The binder studied here, an antibody Fv, covers a surface made mostly of strands and loops on a heavy-metal-associated domain-containing protein from Candidatus Fermentithermobacillaceae bacterium. All structures and binding changes are computed predictions, and none has been measured.

Target sequence: MKAQTYMLQDLNCPNCAAKLQKAVAGLPGVSEARVSFGTGALNVQFDEAVLDEQKIKDTVRKFNLEILTVLPGRAK

Starting design: VH: EVQLQQSGPELEKPGASVKISCKASGYTFTNSIMNWVKQSNGKSLEWIGNINIGSDEISYNQKFKGRATLTVDKSSSTAYMQLKSLTSEDSAVYYCARMFIRRYVLTYWGQGTTLTVSS VL: DIQMTQSPASLSASVGETVTITCRASKNIDKEVAWYQQKQGKSPQLLVYNAYLRREGVPSRFSGSGSGTQFSLKINSLQPEDFGSYYCQHGSSTLLTFGGGTKLEIK

Modelled complex:
Amino acid sequence: MKAQTYMLQDLNCPNCAAKLQKAVAGLPGVSEARVSFGTGALNVQFDEAVLDEQKIKDTVRKFNLEILTVLPGRAK
Amino acid sequence: EVQLQQSGPELEKPGASVKISCKASGYTFTNSIMNWVKQSNGKSLEWIGNINIGSDEISYNQKFKGRATLTVDKSSSTAYMQLKSLTSEDSAVYYCARMFIRRYVLTYWGQGTTLTVSS
Amino acid sequence: DIQMTQSPASLSASVGETVTITCRASKNIDKEVAWYQQKQGKSPQLLVYNAYLRREGVPSRFSGSGSGTQFSLKINSLQPEDFGSYYCQHGSSTLLTFGGGTKLEIK
Repeated sequence: MKAQTYMLQDLNCPNCAAKLQKAVAGLPGVSEARVSFGTGALNVQFDEAVLDEQKIKDTVRKFNLEILTVLPGRAK
Repeated sequence: EVQLQQSGPELEKPGASVKISCKASGYTFTNSIMNWVKQSNGKSLEWIGNINIGSDEISYNQKFKGRATLTVDKSSSTAYMQLKSLTSEDSAVYYCARMFIRRYVLTYWGQGTTLTVSS
Repeated sequence: DIQMTQSPASLSASVGETVTITCRASKNIDKEVAWYQQKQGKSPQLLVYNAYLRREGVPSRFSGSGSGTQFSLKINSLQPEDFGSYYCQHGSSTLLTFGGGTKLEIK
């Protein structure tokens, strides 16, 4: 399991945050996806053997959001 | 892809006005804040002001208040900066730049517009 | 209003050296500092924000640090493409303020 945090530009509505969270959580190999609207962060735990990280990034971009920084997430 | 395309170079006389355009593409224009920055002598950066395109709220640096006017045309995704009562001190490169609102930082910049004011 | 005092104004270094650029805020701004790089003839580009967060695609040889009033941008193992000018910046809803800039020249 890998954990990543994606700092997002343009996440300006709570409904958009909820839709993004649901879309990412629905990707095969994702065990947890949380969007923090207050910080503009997407936190994902996923199985690298199942899901390529690029798929997560592509999903974010479909929502017209930009990824500004990628950080290691909290594992466990 | 986010792009900010600015209008071309301007040559003006003292006392004139100039209006510089910045056409945005690749993102939701109305959900953003556009900033304008002056660069003098190829070095000093000064913030002129910004416009919240969704709310039409405008903030100016006090140095430019009354001389600079920020406007937008939402239908063409274009921001404008007008500067009036030009002097030779206004000779500079002017940038539009898109703000990351949460951190008040400028994430995408136009290519710059050179203004020359000479008598 | 916040004043940003940047030093040095110019700096010469060789490829492979490590350089540090500093910025001082006139009051406590926590970690609310950004750093920009401007290559000759180009627009500024955001490198670092929130004092230490690198923008995606910025090489790891760039690192920002600091809190309160003292901030630094460090460039490890300087490369030819790092030549240009660097600016610190603080922003709020009503005012963005830049440091005076540092011109980095390769010896």

Binder residues carry the prefix H: (heavy chain) or L: (light chain), and target residues carry none. Numbering runs sequentially along each chain and follows no antibody scheme. At the outset, the heavy chain meets the loop residues Gln9, Asp10, Asn12 and Glu66 and the region around Thr39. The light chain lies along the strand from Leu68 to Leu71 and reaches Lys57 on a helix. Each design derives from the best sequence so far, called the parent sequence.

Design 1 is H:p.Phe100Tyr + H:p.Arg102Ile + H:p.Thr107Tyr, all in CDR-H3. H:Phe100 and H:Thr107 rest against Gln9 and Leu68, H:Thr107 also hydrogen-bonds to Gln9, and H:Arg102 bonds to the backbone of Leu11 and Phe37. With these replacements, the binder ends up with weaker predicted binding. The complex cannot be placed reliably. Crowding near Gln9 and lost hydrogen bonds are both possible causes.

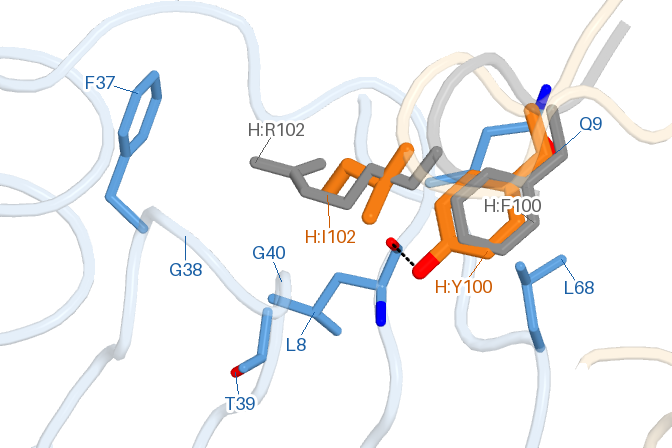
H:p.Arg102Ile and H:p.Phe100Tyr near Gln9, Phe37, Thr39 and Leu68, with old side chains gray, new ones orange and target residues blue. Throughout, dashed lines are the polar contacts of just the one model drawn; a bond that most other predictions lack is treated as absent in the text.

Design 2, H:p.Phe100Ile + H:p.Arg103Phe + H:p.Thr107Leu, changes the same pair over Gln9 and Leu68, along with an arginine that has no stable target contact. Put simply, the combination is predicted to make the binder stick less tightly. Its position on the target is uncertain. Leucine cannot reproduce the threonine's hydrogen bond to Gln9, which may contribute.

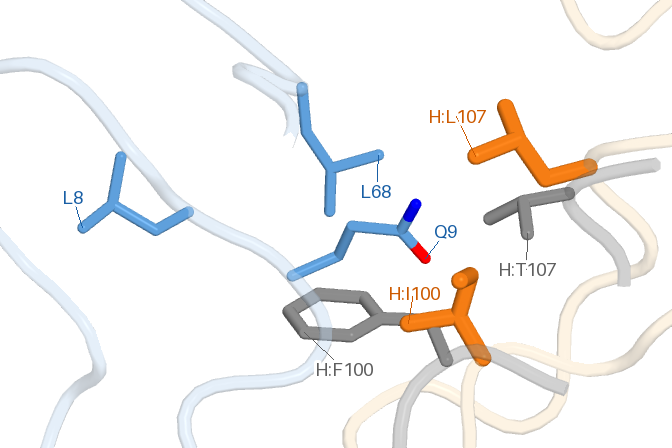
H:p.Phe100Ile and H:p.Thr107Leu beside Leu8, Gln9 and Leu68.

Design 3 is H:p.Thr107Arg + H:p.Tyr108Phe + L:p.Glu56Tyr. Beside the Gln9-binding threonine, H:Tyr108 hydrogen-bonds to Glu66, while L:Glu56 in CDR-L2 forms a salt bridge with Lys57 and a backbone bond with Leu68. For this variant, we expect weaker binding than the parent sequence's. No dependable arrangement emerges. The loss of hydroxyl groups and a carboxylate that had polar partners is a plausible reason.

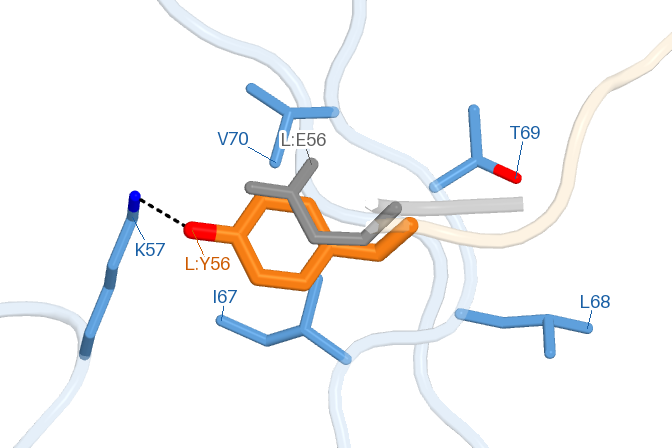
L:p.Glu56Tyr with Lys57 and the stretch from Ile67 to Val70.

Design 4 is H:p.Phe100Leu + H:p.Tyr104Lys + H:p.Val105Ile. Of these CDR-H3 residues, only H:Phe100 holds steady contacts, with Gln9 and Leu68. Here the binder ends up with better predicted binding, and the design becomes the parent sequence. H:Leu100 still lies against Gln9, H:Ile105 grazes Leu68, and H:Lys104 finds no lasting partner. H:Arg103 gains a hydrogen bond to the Thr39 backbone, while H:Arg102 loses its packing on Thr39 and H:Thr107 its packing on Leu68. The loop may settle more favorably, but no single replacement can be credited.

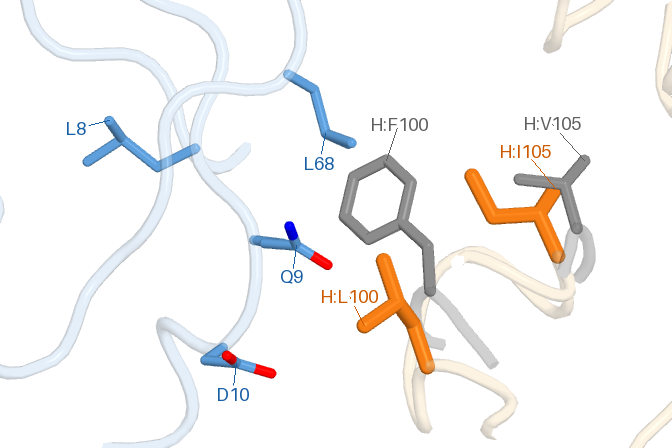
H:p.Phe100Leu and H:p.Val105Ile near Gln9, Asp10 and Leu68.

Design 5, H:p.Arg102Lys, changes an arginine that now leans on Phe37 and bonds to the backbone of Phe37 and Gly38. The replacement is predicted to leave the binder sticking about as tightly as before, and it is not carried forward. The lysine bonds to the Leu11 backbone and lies against Asp10. Its own backbone and that of H:Ile101 bond to Asp10, but the salt bridge between H:Arg98 and Asp10 disappears. These gains and losses may cancel.

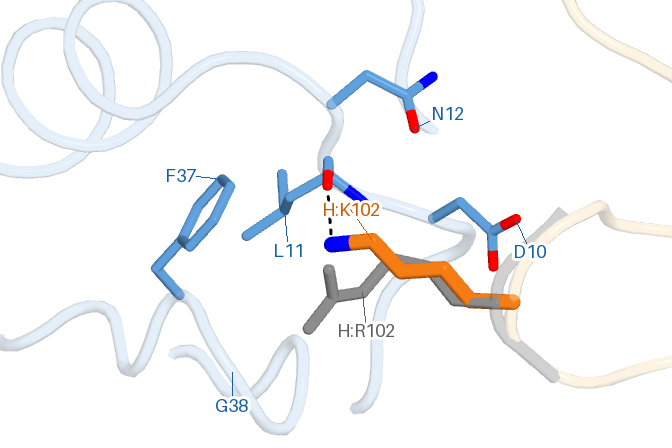
H:p.Arg102Lys among Asp10, Leu11, Phe37 and Gly38.

Design 6 is H:p.Leu100Ile + L:p.Arg55Tyr + L:p.Glu56Ser. H:Leu100 contacts Gln9, L:Arg55 only brushes Gln9, Leu68 and Thr69, and L:Glu56 pairs with Lys57. For this variant, expected binding falls below the parent sequence's. H:Ile100 keeps the Gln9 contact, L:Tyr55 bonds to Glu66 and packs against Leu68, and H:Arg98 gains a salt bridge with Glu66. L:Ser56 retains the backbone bond to Leu68 but has no charge to offer Lys57, a loss that may outweigh the additions.

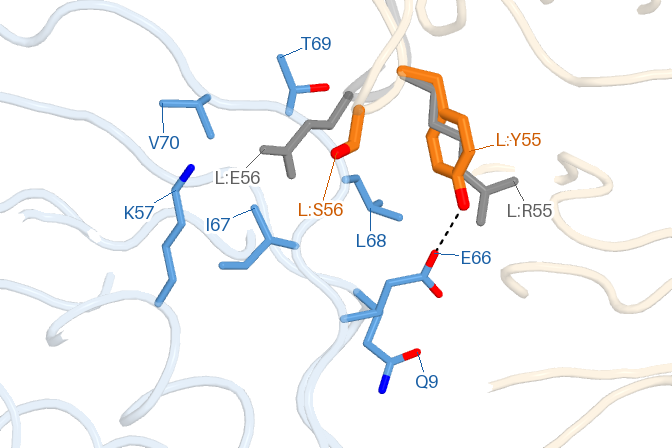
L:p.Glu56Ser and L:p.Arg55Tyr with Lys57, Glu66, Leu68 and Thr69.

Design 7 is H:p.Arg102Ile + H:p.Tyr108Asp + L:p.Arg55Ser. H:Arg102 engages Phe37 and Gly38, H:Tyr108 bonds to and rests on Glu66, and L:Arg55 makes only glancing contacts. The binder ends up with far worse predicted binding. The model gives no trustworthy placement. An aspartate beside Glu66 could be repelled, although the other replacements may share the responsibility.

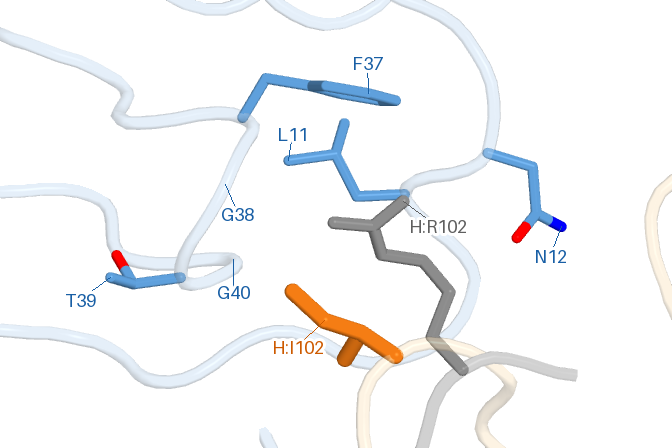
H:p.Arg102Ile near Leu11 and the stretch from Phe37 to Gly40.

Design 8, L:p.Leu53Ile, changes the CDR-L2 residue that packs against Leu71. In short, the binder is predicted to stick less tightly. The binding geometry is left unresolved. Because both side chains are hydrophobic and equal in size, shape is the likely issue: isoleucine branches closer to the backbone and may fit Leu71 less well.

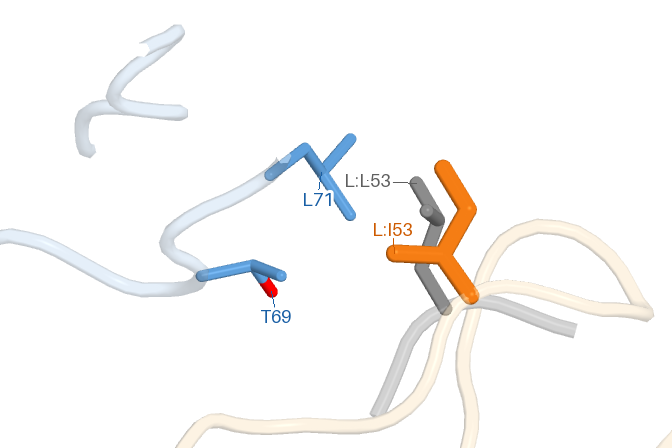
L:p.Leu53Ile beside Thr69 and Leu71.

Design 9 is H:p.Asn31Ser + L:p.Leu53Phe + L:p.Arg54Tyr. H:Asn31 in CDR-H1 now just brushes Asp10 and Asn12, L:Leu53 meets Leu71, and the L:Arg54 backbone bonds to Thr69. We expect this variant to bind more weakly than the parent sequence. The H:Ser31 backbone bonds to Asn12 and L:Tyr54 preserves the Thr69 bond, but L:Phe53 has no steady hold on the target. The bonds from H:Arg103 to Thr39 and from H:Tyr108 to Glu66 also vanish. The result is consistent with a preference for leucine opposite Leu71, without isolating it.

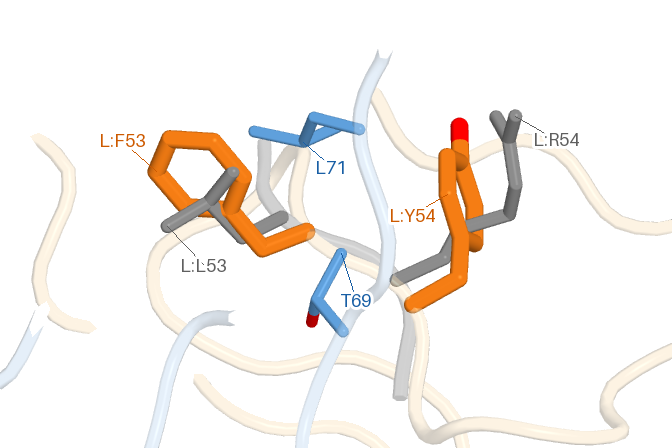
L:p.Arg54Tyr and L:p.Leu53Phe facing Thr69 and Leu71.

Design 10, H:p.Arg98His, changes the CDR-H3 arginine that forms a salt bridge with Asp10. With histidine there, the binder ends up with poorer predicted binding. H:His98 only skims Gln9. H:Leu100 and the backbone of H:Ile101 and H:Arg102 pick up contacts with Asp10, but these apparently do not compensate. Histidine, shorter and mostly uncharged, is probably a poor partner for this carboxylate.

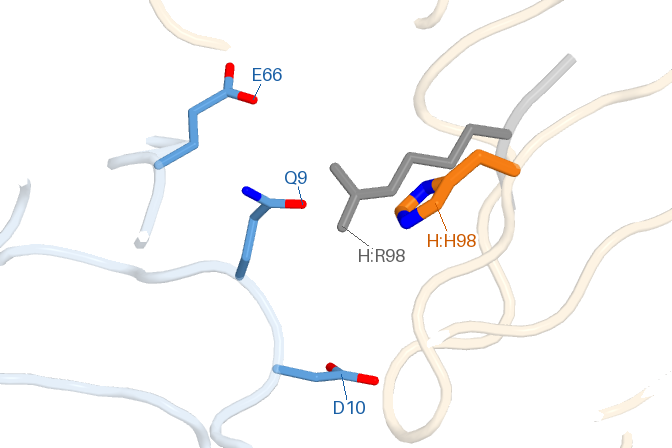
H:p.Arg98His with Gln9, Asp10 and Glu66.

Design 11, H:p.Leu100Asp, changes the leucine lying against Gln9. Put simply, the replacement is predicted to make the binder stick more tightly, and it enters the parent sequence. H:Asp100 keeps the Gln9 contact. L:Glu56 gains packing and a hydrogen bond to the backbone at Val70, while H:Tyr108 loses its bond to Glu66. The local contacts do not explain the improvement, since the new carboxylate sits near the like-charged Asp10. An indirect effect on loop position is possible.

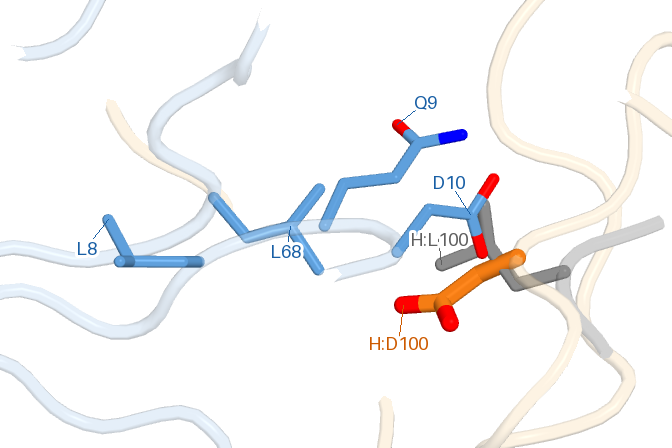
H:p.Leu100Asp near Leu8, Gln9, Asp10 and Leu68.

Design 12, H:p.Met99His, changes a CDR-H3 residue in marginal contact with Gln9 and Asp10. For this variant, we expect weaker binding than the parent sequence's. H:His99 grazes only Gln9. The H:Asn31 backbone gains a bond to Asn12 and H:Arg102 settles against Leu11 and Gly40, while L:Glu56 loses its Val70 contacts. Changes this dispersed suggest that the methionine helps position the loop.

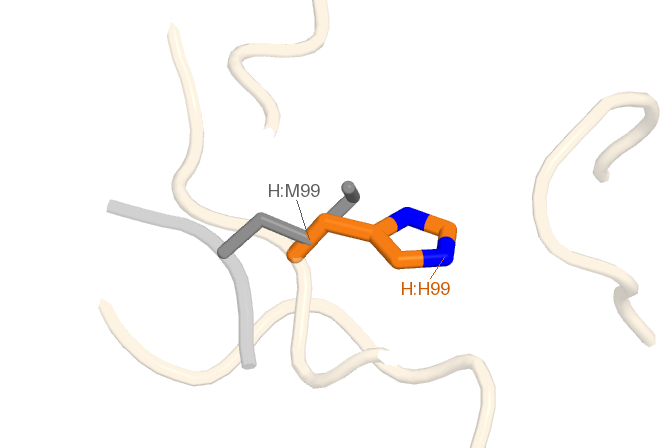
H:p.Met99His, with no target residue close enough to be drawn.

Design 13 is H:p.Ile33Thr + H:p.Arg102Glu + L:p.Leu96Phe. H:Arg102 bonds to the backbone of Leu11, Phe37 and Gly38, whereas H:Ile33 in CDR-H1 and L:Leu96 in CDR-L3 make no stable target contact. The binder ends up with better predicted binding, and all three replacements join the parent sequence. H:Glu102 only brushes Asp10, and the other new residues remain without steady contacts. H:Arg98 now packs against Gln9, the H:Met99 backbone bonds to Gln9, and H:Tyr108 regains Glu66, although L:Glu56 releases Val70. The arginine's bonds are thus dispensable in this setting. Better seating around Gln9 may explain the gain, which cannot be assigned to one replacement.

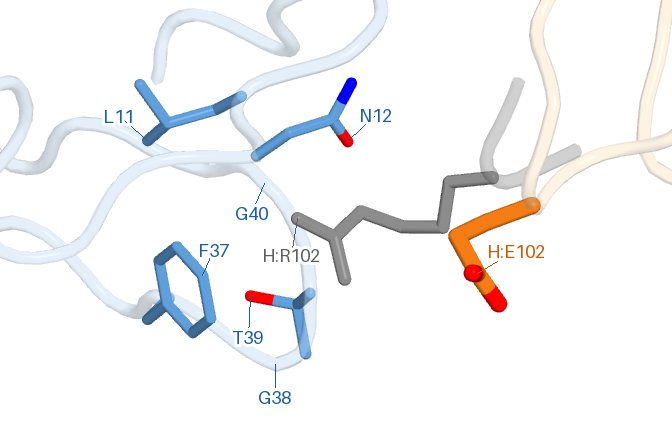
H:p.Arg102Glu near Leu11, Asn12, Phe37 and Gly38.

Design 14 is H:p.Arg98Leu + L:p.Tyr49Glu + L:p.Arg54His. H:Arg98 engages Gln9 and Asp10, the framework residue L:Tyr49 rests on Leu68 and bonds to Thr69, and the L:Arg54 backbone also bonds to Thr69. Together, the replacements are predicted to make the binder stick far less tightly. No reliable complex is obtained. Removing the Asp10 salt bridge while placing a charge against hydrophobic Leu68 probably harms the interface on both chains.

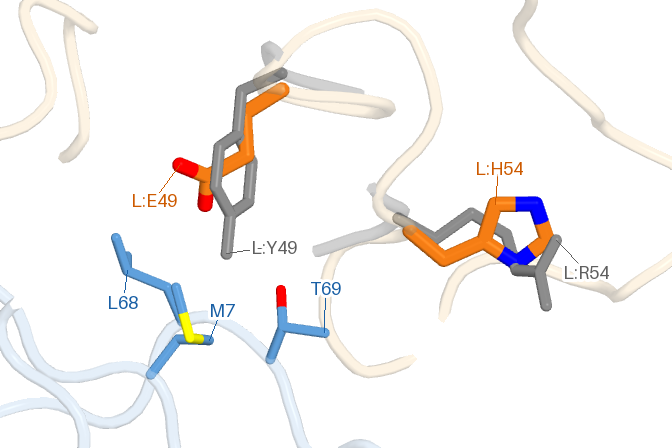
L:p.Tyr49Glu and L:p.Arg54His near Met7, Leu68 and Thr69, with the variant laid onto the parent sequence's pose.

Design 15 is H:p.Gly26Asp + H:p.Arg103Asn + L:p.Arg54Lys. H:Gly26 in CDR-H1 lightly contacts Glu66, H:Arg103 now bonds to the backbone of Leu8 and Thr39 and lies against Leu68, and L:Arg54 meets Thr69 through its backbone. For this variant, expected binding is far weaker than the parent sequence's. Its docking is uncertain. Asparagine is probably too short to span the arginine's partners, and the added aspartate may repel Glu66.

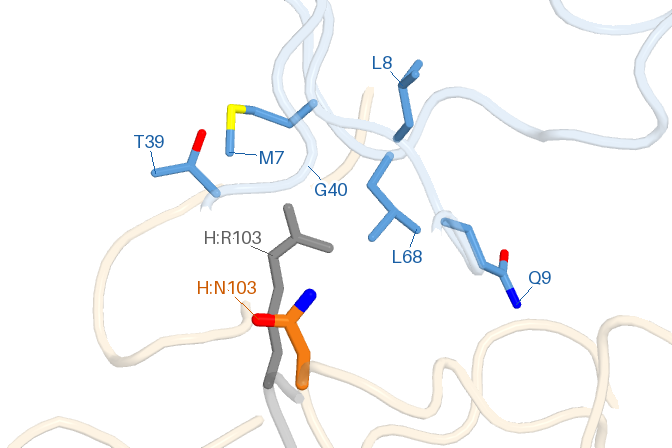
H:p.Arg103Asn among Leu8, Gln9, Thr39 and Leu68.

Design 16 is H:p.Asn31His + H:p.Asp100Asn + H:p.Thr107Val. H:Asn31 grazes Asp10 and Asn12, H:Asp100 lies against Gln9 near Asp10, and H:Thr107 bonds to Gln9 while packing against it and Leu68. The binder ends up with far worse predicted binding. The H:His31 backbone bonds to Asn12 and H:Asn100 bonds to Gln9, while H:Val107 keeps the packing but lacks the hydroxyl. H:Arg103 loses Leu8 and Leu68, and H:Tyr108 loses its Glu66 bond while coming to rest on Gln9. These losses may explain the decline, though their source is not isolated.

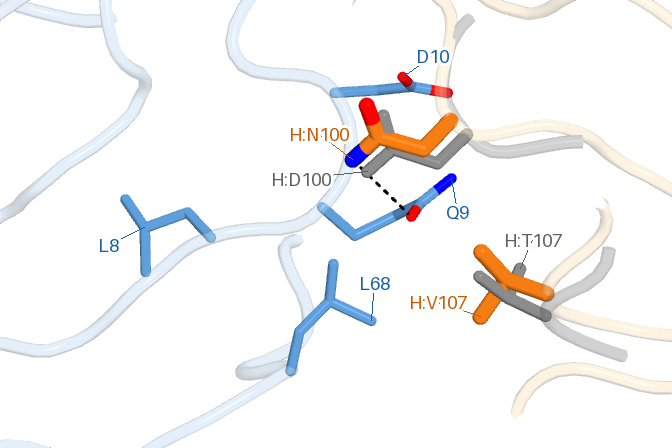
H:p.Asp100Asn and H:p.Thr107Val beside Gln9, Asp10 and Leu68.

Design 13 is the best overall. It differs from the start by H:p.Ile33Thr + H:p.Phe100Asp + H:p.Arg102Glu + H:p.Tyr104Lys + H:p.Val105Ile + L:p.Leu96Phe. Its predicted binding is far better than the starting design's, and its modelled interface is moderately confident.

Final design: VH: EVQLQQSGPELEKPGASVKISCKASGYTFTNSTMNWVKQSNGKSLEWIGNINIGSDEISYNQKFKGRATLTVDKSSSTAYMQLKSLTSEDSAVYYCARMDIERKILTYWGQGTTLTVSS VL: DIQMTQSPASLSASVGETVTITCRASKNIDKEVAWYQQKQGKSPQLLVYNAYLRREGVPSRFSGSGSGTQFSLKINSLQPEDFGSYYCQHGSSTLFTFGGGTKLEIK

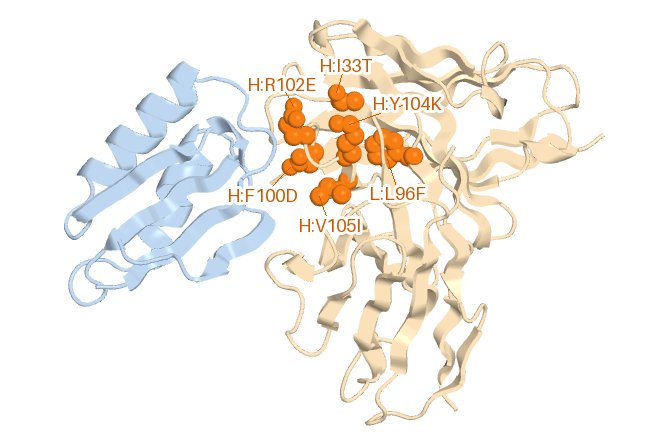
The whole final complex, with the target pale blue, the binder pale orange and the side chains that differ from the start as orange spheres.

The predictions favor a binder that surrounds Gln9 and Asp10 with CDR-H3 and holds the Leu68 to Leu71 strand with the light chain. Single replacements support arginine over histidine at H:98, opposite Asp10, methionine over histidine at H:99, and leucine over isoleucine at L:53, opposite Leu71. They also support aspartate over leucine at H:100, despite the nearby Asp10.

Combined replacements give less direct support for a small hydroxyl side chain at H:107 to bond with Gln9, and a long hydrogen-bond donor at H:103 to reach the Leu8 and Thr39 backbone. They likewise favor tyrosine at L:49 against Leu68 and Thr69, tyrosine at H:108 beside Glu66, and a carboxylate at L:56 for Lys57. H:102 need not be positively charged. The predictions argue against new acidic residues beside Glu66 or at L:49, and against giving up the contacts with Lys57, Gln9 or Leu71 in exchange for new ones elsewhere.